The target was an AMP-binding enzyme C-terminal domain-containing protein from Bdelloidea: MIIRGGVNIYPIEIENVIIEHPSVAEAQIFSIPDERYGEEVCAWIKLKPNAPKCEPNDITQFLTDKIAFFKIPKHIRIVDKFIMTPTGKVQKFKLSEAMVHELKERGDSKK

The starting binder was an antibody Fv: VH: QVQLVQSGAEVKKPGASVKVSCKASGYTFTDALIHWVRQAPGQGLEWMGWIAPEDGHANYAQKVQGRVTMTADTSTSTAYMDLRSLRSDDTAVYYCARTDPHGIIDVWGQGTTVTVSS VL: DIVMTQTPLSLSVTPGQPASISCKSSQSVVNKLGRILFYWYLQKPGQPPQLLIYEASKRASGVPDRFSGSGSGTDFTLKISRVEAEDVGIYYCMQTLQLPFTFGQGTKVEIK

The predicted pose of the binder on its target:
Amino acid sequence: MIIRGGVNIYPIEIENVIIEHPSVAEAQIFSIPDERYGEEVCAWIKLKPNAPKCEPNDITQFLTDKIAFFKIPKHIRIVDKFIMTPTGKVQKFKLSEAMVHELKERGDSKK
Amino acid sequence: QVQLVQSGAEVKKPGASVKVSCKASGYTFTDALIHWVRQAPGQGLEWMGWIAPEDGHANYAQKVQGRVTMTADTSTSTAYMDLRSLRSDDTAVYYCARTDPHGIIDVWGQGTTVTVSS
Amino acid sequence: DIVMTQTPLSLSVTPGQPASISCKSSQSVVNKLGRILFYWYLQKPGQPPQLLIYEASKRASGVPDRFSGSGSGTDFTLKISRVEAEDVGIYYCMQTLQLPFTFGQGTKVEIK
Repeated sequence: MIIRGGVNIYPIEIENVIIEHPSVAEAQIFSIPDERYGEEVCAWIKLKPNAPKCEPNDITQFLTDKIAFFKIPKHIRIVDKFIMTPTGKVQKFKLSEAMVHELKERGDSKK
Repeated sequence: QVQLVQSGAEVKKPGASVKVSCKASGYTFTDALIHWVRQAPGQGLEWMGWIAPEDGHANYAQKVQGRVTMTADTSTSTAYMDLRSLRSDDTAVYYCARTDPHGIIDVWGQGTTVTVSS
Repeated sequence: DIVMTQTPLSLSVTPGQPASISCKSSQSVVNKLGRILFYWYLQKPGQPPQLLIYEASKRASGVPDRFSGSGSGTDFTLKISRVEAEDVGIYYCMQTLQLPFTFGQGTKVEIK
């Protein structure tokens, strides 16, 4: 459960909608720290093999009018694979750490 | 420097509506949330909701859900709280407050007294 | 709803003496990322509330160092090392973890 500005956001609700996108194979919804809201919503997306070109904004547009605006992930990344345990389980806190690191590097490179 | 200036006191009858304004200055209006908090005479503080001026979306306390609308006009840097179907227990001082860029409620308006009497 | 319970509800303090106010939340006000969404406000007579302490222990800009906050999880304390006449008013704790955001009942501090 993500709490953004005091509002409960359930990753599974968003994941279930994103998976309906024809190019999407898997989706992981998680949060990162956010100064304004306490937590902010993130999505890592795996595409189907040989899927048509799909960019983060295509996911945002797909979600528009399907879920409430405040549930739409602010940060979306298309990835080849998720960070997993040896048993094949996705660890959302490791995705969160990786996303925080990536955003820091994006900020530094845009100086 | 950062200021929130609210509209003047209002006297209303039960069943009426009230719209309180909150004009922001000294910061980028769309960078912060605006909260509304009320205080009945001799009582504590009650949070009513927040609005994000950036996107116009608001979230309300369940107690006032359905009777309140919070809006923001970015062209005038002004937030509004419209409370409908007023009751005598809506008599209170109504405050607006902003968050700073870190989400901390740090600056409050002077308050607007709303009196609801039959 | 997260209930915030302050004790005492009223304090009468000799000038120059310490004061301590407790606030207990009905559940943790720390988010899963470790941020403490807990605050102290002072409402002086005839004034709007003003921020004293954010994130349980951090003083807001301009707040004298005689004010200190501590605590974690559900138990929080505001201390005033030496109460001055300008410290008179009602002190409120607040949480912003979950809607509705809630305040404690207030602690009235007076000089005797």

The site centred on two target loops and their flanking strands. One loop offered the bare backbone of G5 and G6, and the other ran through E35, R36, Y37 and G38, between the acidic D34 and E39. A helix contributed F69. Binder residues carry H: or L: for the heavy or light chain, target residues have no prefix, and numbering is sequential along each chain.

All structures here were computed, and every verdict on binding came from a prediction rather than a measurement. Each round ranked a variant against the baseline, the best design up to that point.

## Round 1

L:R35N + L:L97Q ranked far worse than the start. L:R35 had hydrogen-bonded to the backbone of D34 and E35, while L:L97 lay against I3. The variant could not be placed reliably, but asparagine probably lacked arginine's reach, and glutamine may have been too polar for I3.

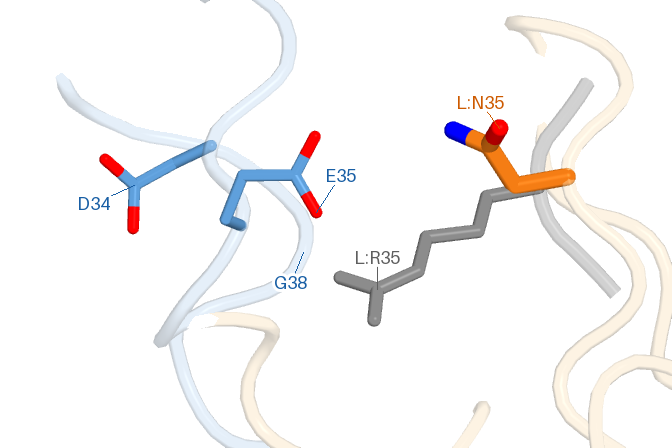
L:R35N overlaid on the earlier pose near D34, E35 and G38, with the old side chain gray, the new one orange and target residues blue. These views use one predicted model apiece and draw its polar contacts as dashes; only those that persist from model to model count as bonds in the text.

## Round 2

H:N59R was a large predicted loss. The asparagine had rested against V7, and the variant had no trustworthy pose. A long, charged side chain was plausibly hard to accommodate beside that small hydrophobic residue.

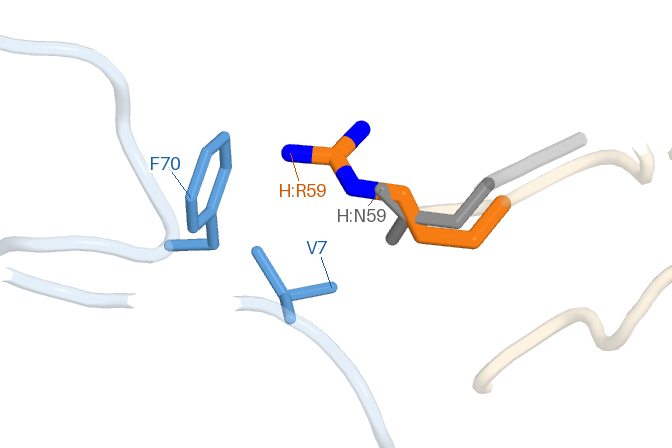
H:N59R with target V7 and F70.

## Round 3

H:D31K + L:K32E + L:R35K underperformed badly in silico, leaving the binding mode uncertain. L:K32 had formed a salt bridge with E39 and a hydrogen bond to the M1 backbone, and H:D31 had sat by R36. Both charge reversals would bring like charges together, while lysine might not reproduce the backbone bonds of L:R35. Any of these could have contributed.

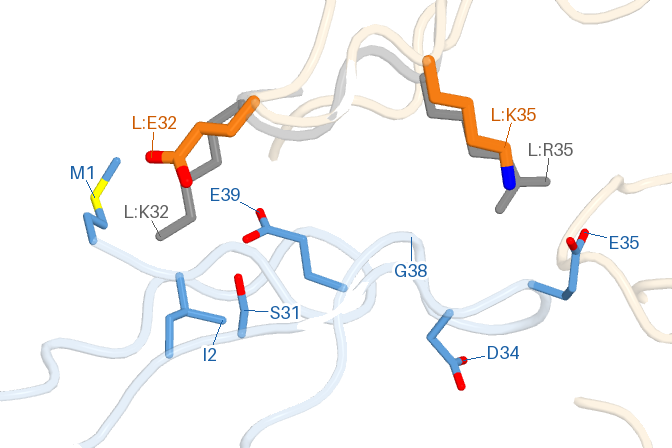
L:K32E and L:R35K overlaid on the earlier pose, near M1, D34, E35 and E39.

## Round 4

H:H102G was predicted to be severely damaging. The histidine had hydrogen-bonded to E35, and no dependable complex emerged without it. Glycine may have left a gap or loosened CDR-H3, so the missing bond need not have been the cause.

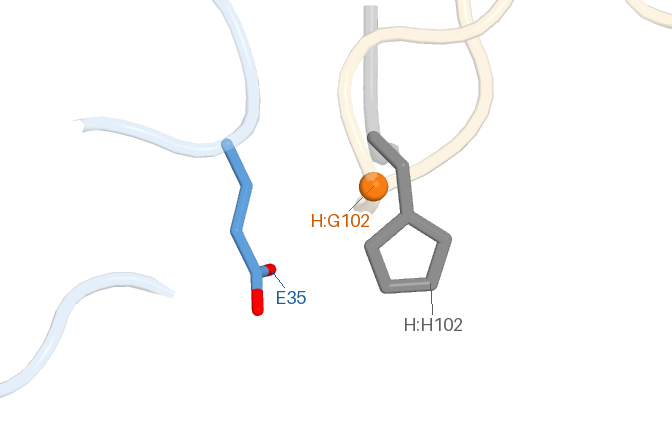
H:H102G beside target E35.

## Round 5

H:G103L + L:L33I ranked worse. H:G103 had only grazed E35 and R36, whereas L:L33 had packed against I32, P33 and E39. Isoleucine branches closer to the backbone and may have fitted that surface less well, though with paired edits and an uncertain pose the cause stayed open.

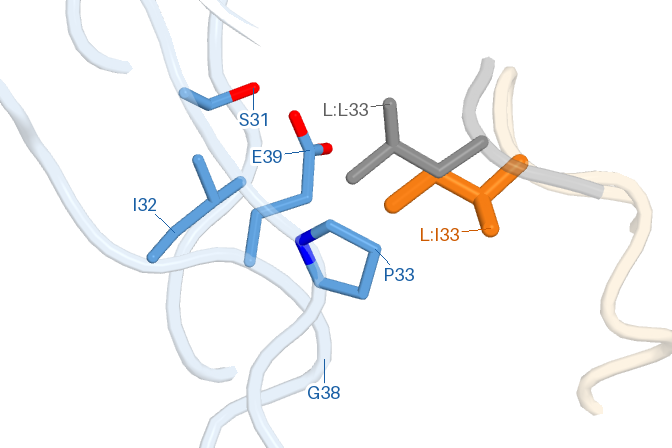
L:L33I with target S31, I32, P33, G38 and E39.

## Round 6

H:D31W brought a steep predicted loss. The aspartate had bonded to R36 through a backbone hydrogen bond, which tryptophan could in principle have kept. No reliable pose was available, but excess bulk or the removal of negative charge near R36 could explain the result.

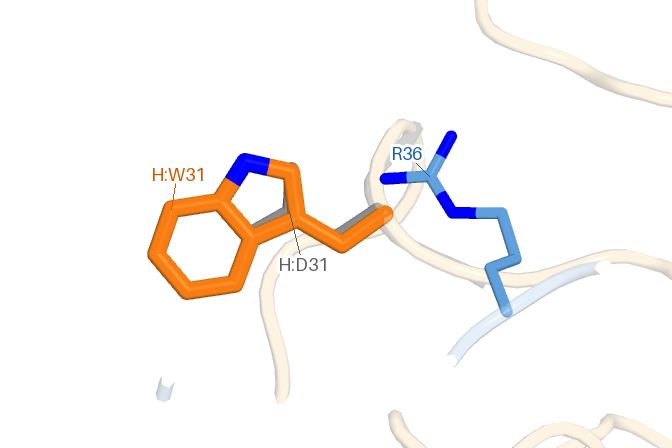
H:D31W beside target R36.

## Round 7

L:L37F ranked far better and replaced the start as the baseline. The leucine, in CDR-L1, had made no consistent target contact, while phenylalanine reached G38. Glycine leaves its backbone exposed, and a flat ring probably suited that surface. The predicted gain came even though L:K32 and L:L33 stopped packing against E39.

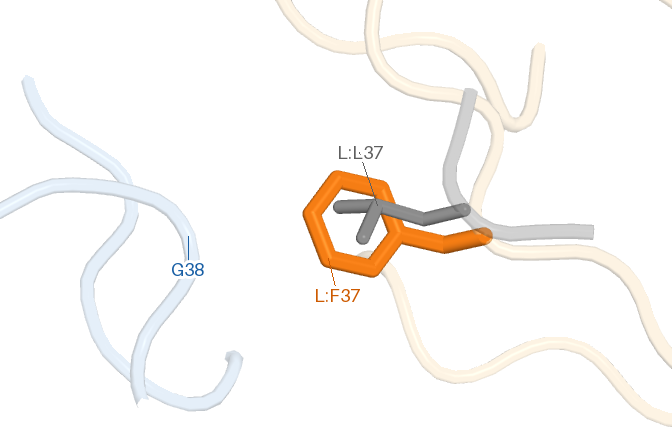
L:L37F beside target G38.

## Round 8

H:D55E + L:F101K fell far below the new baseline in silico. H:D55 had touched F69, and L:F101 in CDR-L3 had covered G5 and G6. The variant's placement was unresolved. Swapping a ring for a charge against the glycine loop seemed the likelier problem, but that edit was not tested alone.

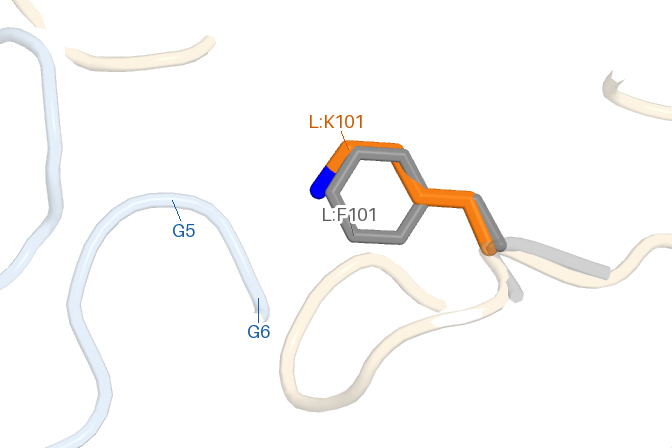
L:F101K overlaid on the earlier pose, by G5 and G6.

## Round 9

H:A52D was predicted to be tolerated, ranking about level, and was not kept. Alanine had scarcely reached Y37, whereas aspartate hydrogen-bonded to it and formed a salt bridge with R36. H:T30 also gained a backbone hydrogen bond to R36. The cost of stripping water from the carboxylate may have cancelled these additions.

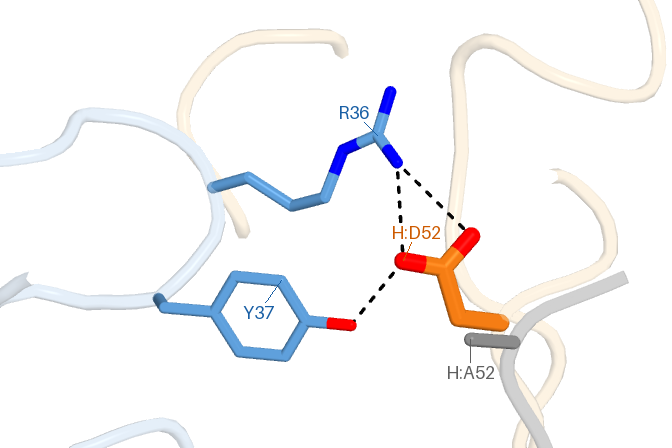
H:A52D with target R36 and Y37.

## Round 10

H:E54M + H:D55E + L:F37Y ranked far worse. Methionine gave up the salt bridge to R36, and tyrosine kept little contact with G38. Elsewhere, H:L33 lost its packing on R36, L:R35 its bond to D34, and L:F101 its contact with G5. H:E55 gained a salt bridge to R4 and a hydrogen bond to Y37, apparently too little to offset the losses on both loops.

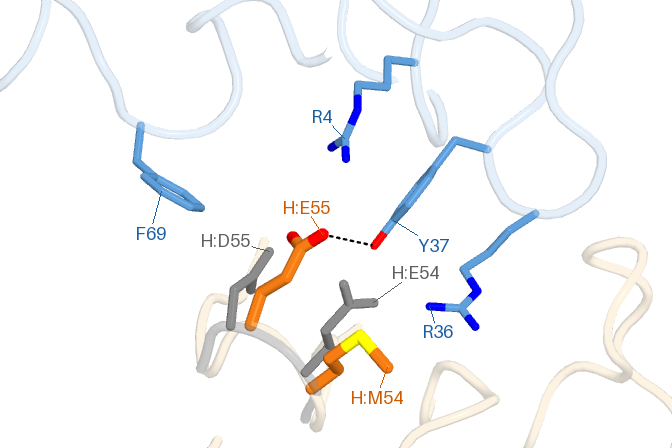
H:D55E and H:E54M among target R4, R36, Y37 and F69.

## Round 11

H:H57Y + L:L33F + L:L99N outperformed the baseline in silico and was carried forward. H:Y57 reached F70 as well as F69, and L:F33 spread across S31, I32, P33 and E39, where leucine had by then covered only P33. L:N99 gave up packing on G6 and V7 but kept the backbone bond to G6.

In addition, L:K32 bonded to S31 and packed on E39 again, and H:N59 bonded to the G5 backbone. Broader aromatic packing plausibly helped, though no single edit could be credited.

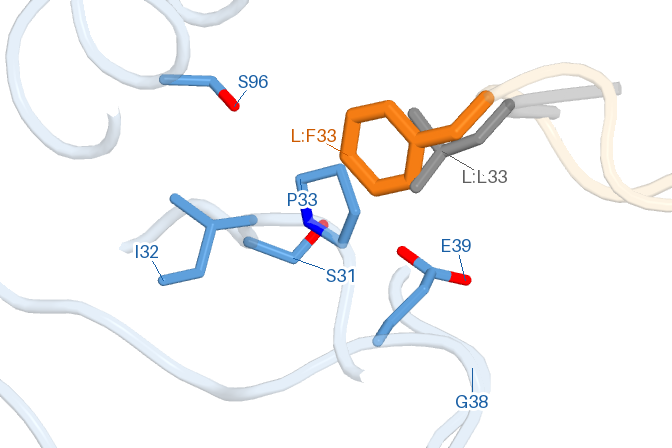
L:L33F with target S31, I32, P33, G38, E39 and S96.

## Round 12

H:A32D + H:D55F + H:G103D was predicted to be highly damaging. Yet H:D32 formed a salt bridge with R36, H:D103 packed against the same arginine, and H:F55 preserved the F69 contact. The contacts did not explain the result, although burying extra acids near E35 could have been costly.

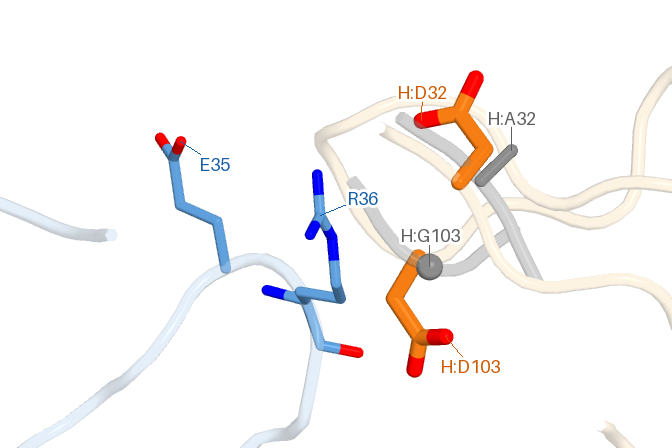
H:G103D and H:A32D with target E35 and R36.

## Round 13

H:N59Q + H:P101E + L:R35H gave a predicted loss. Glutamine stayed on V7 but dropped the bond to G5, and H:E101, like the proline, remained peripheral. Histidine lost the arginine's bonds to the D34 and E35 backbone and merely brushed P33. Bonding to the target's backbone seemed to need side chains of a particular length.

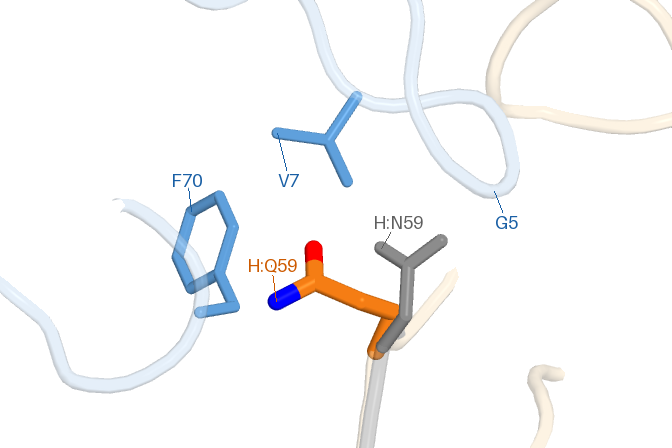
H:N59Q with target G5, V7 and F70.

## Round 14

H:A52D + H:H102G + H:G103L ranked about the same, so the baseline stood. H:D52 again engaged R36 and Y37, with H:T30 bonding to R36. H:G102 lost the bond to E35, but H:P101 now packed there and H:L103 reached G5. These contacts, or the changed light chain, may have cushioned the glycine edit that had ranked so poorly alone.

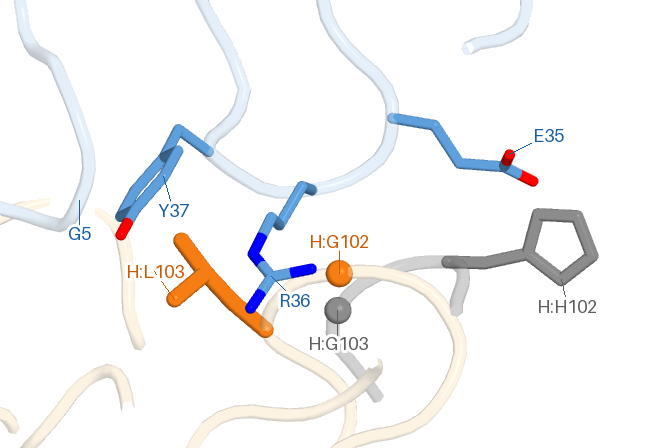
H:G103L and H:H102G with target G5, E35, R36 and Y37.

## Round 15

H:P101Q + L:K32M + L:Q98M underperformed in silico. The methionines preserved packing on E39 and I3, respectively. However, L:M32 lost the E39 salt bridge and the bonds to M1 and S31, and L:M98 lost the bond to N8. H:Q101 stayed marginal, suggesting that the loss of the light chain's polar tips mattered more.

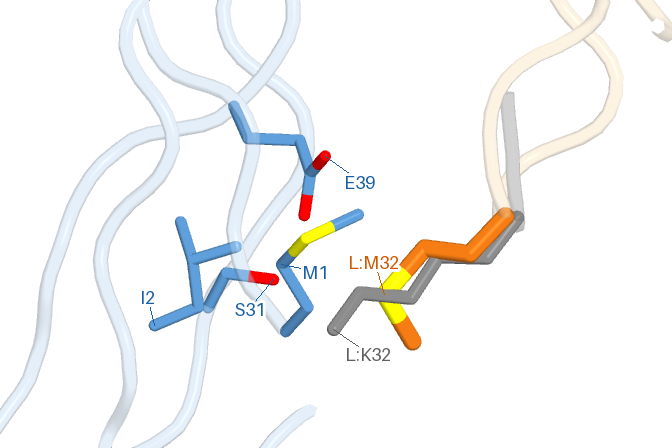
L:K32M with target M1, I2, S31 and E39.

## Round 16

With H:P101Q + L:F33K, the predicted loss was large. Lysine still lay along I32 and P33 and bonded to S96 and the S31 backbone, but it no longer packed on S31 or E39, and L:K32 lost its S31 bond. H:Q101 again made little contact. A flexible, charged chain was probably a poor substitute for the ring's broad face.

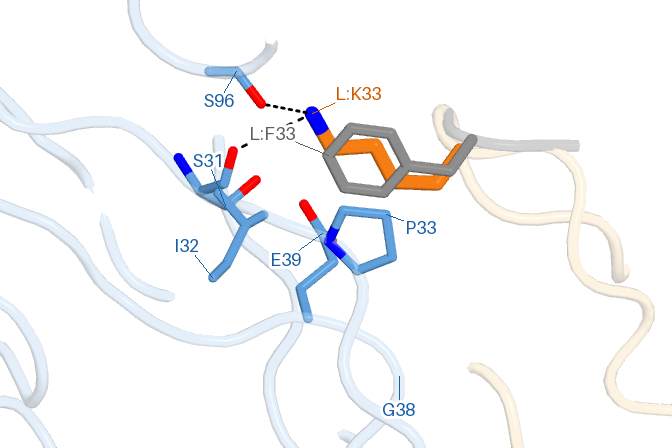
L:F33K with target S31, I32, P33, G38, E39 and S96.

## Round 17

H:Y57H + H:H102R was predicted to be advantageous and became the baseline. The restored H:H57 kept F69 but let go of F70, and H:N59 lost its bond to G5. H:R102 only skimmed E35 and R36, without the earlier hydrogen bond. These contacts did not account for the improvement, though longer-range attraction to the acidic loop was one possibility.

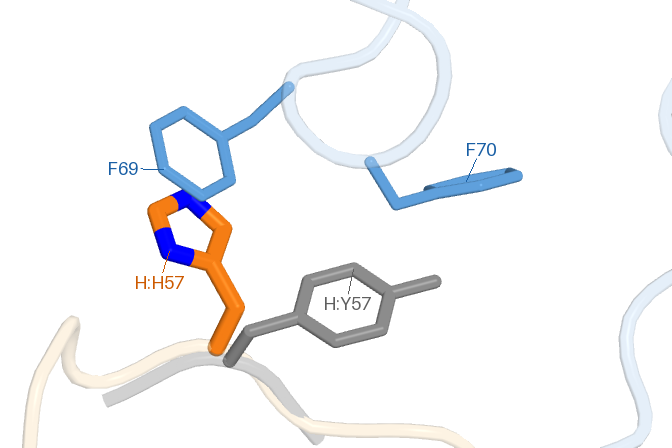
H:Y57H with target F69 and F70.

## The resulting design

The best design carried H:H102R + L:L33F + L:L37F + L:L99N and ranked far better than the start, with a confidently predicted interface.

Its sequence was: VH: QVQLVQSGAEVKKPGASVKVSCKASGYTFTDALIHWVRQAPGQGLEWMGWIAPEDGHANYAQKVQGRVTMTADTSTSTAYMDLRSLRSDDTAVYYCARTDPRGIIDVWGQGTTVTVSS VL: DIVMTQTPLSLSVTPGQPASISCKSSQSVVNKFGRIFFYWYLQKPGQPPQLLIYEASKRASGVPDRFSGSGSGTDFTLKISRVEAEDVGIYYCMQTLQNPFTFGQGTKVEIK

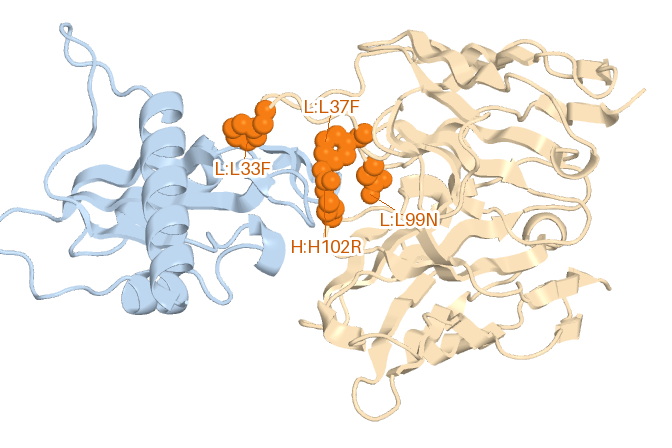
The final complex, with the target pale blue, the binder pale orange and side chains that differ from the start as orange spheres.

The predictions favored aromatic faces against the target's exposed backbone. The clearest case was L:F37 on G38, the only improvement isolated to a single edit. L:F101 and H:W50 covered the G5 loop, and L:F33 lay across S31 to P33.

Around those rings, the favored designs kept complementary charges, with H:E54 and H:D31 by R36 and L:K32 by E39. They also kept the long L:R35 for the D34 and E35 backbone, the polar L:Q98 for N8, the hydrophobic L:L97 for I3 and the compact H:N59 beside V7. Much of that evidence came from combined edits.

The predictions disfavored tryptophan in place of H:D31, arginine in place of H:N59, and glycine alone in place of H:H102. Variants that reversed or removed the paired charges, or traded an interface phenylalanine for lysine, also ranked lower. Adding more acids around R36 produced new salt bridges but no predicted gain.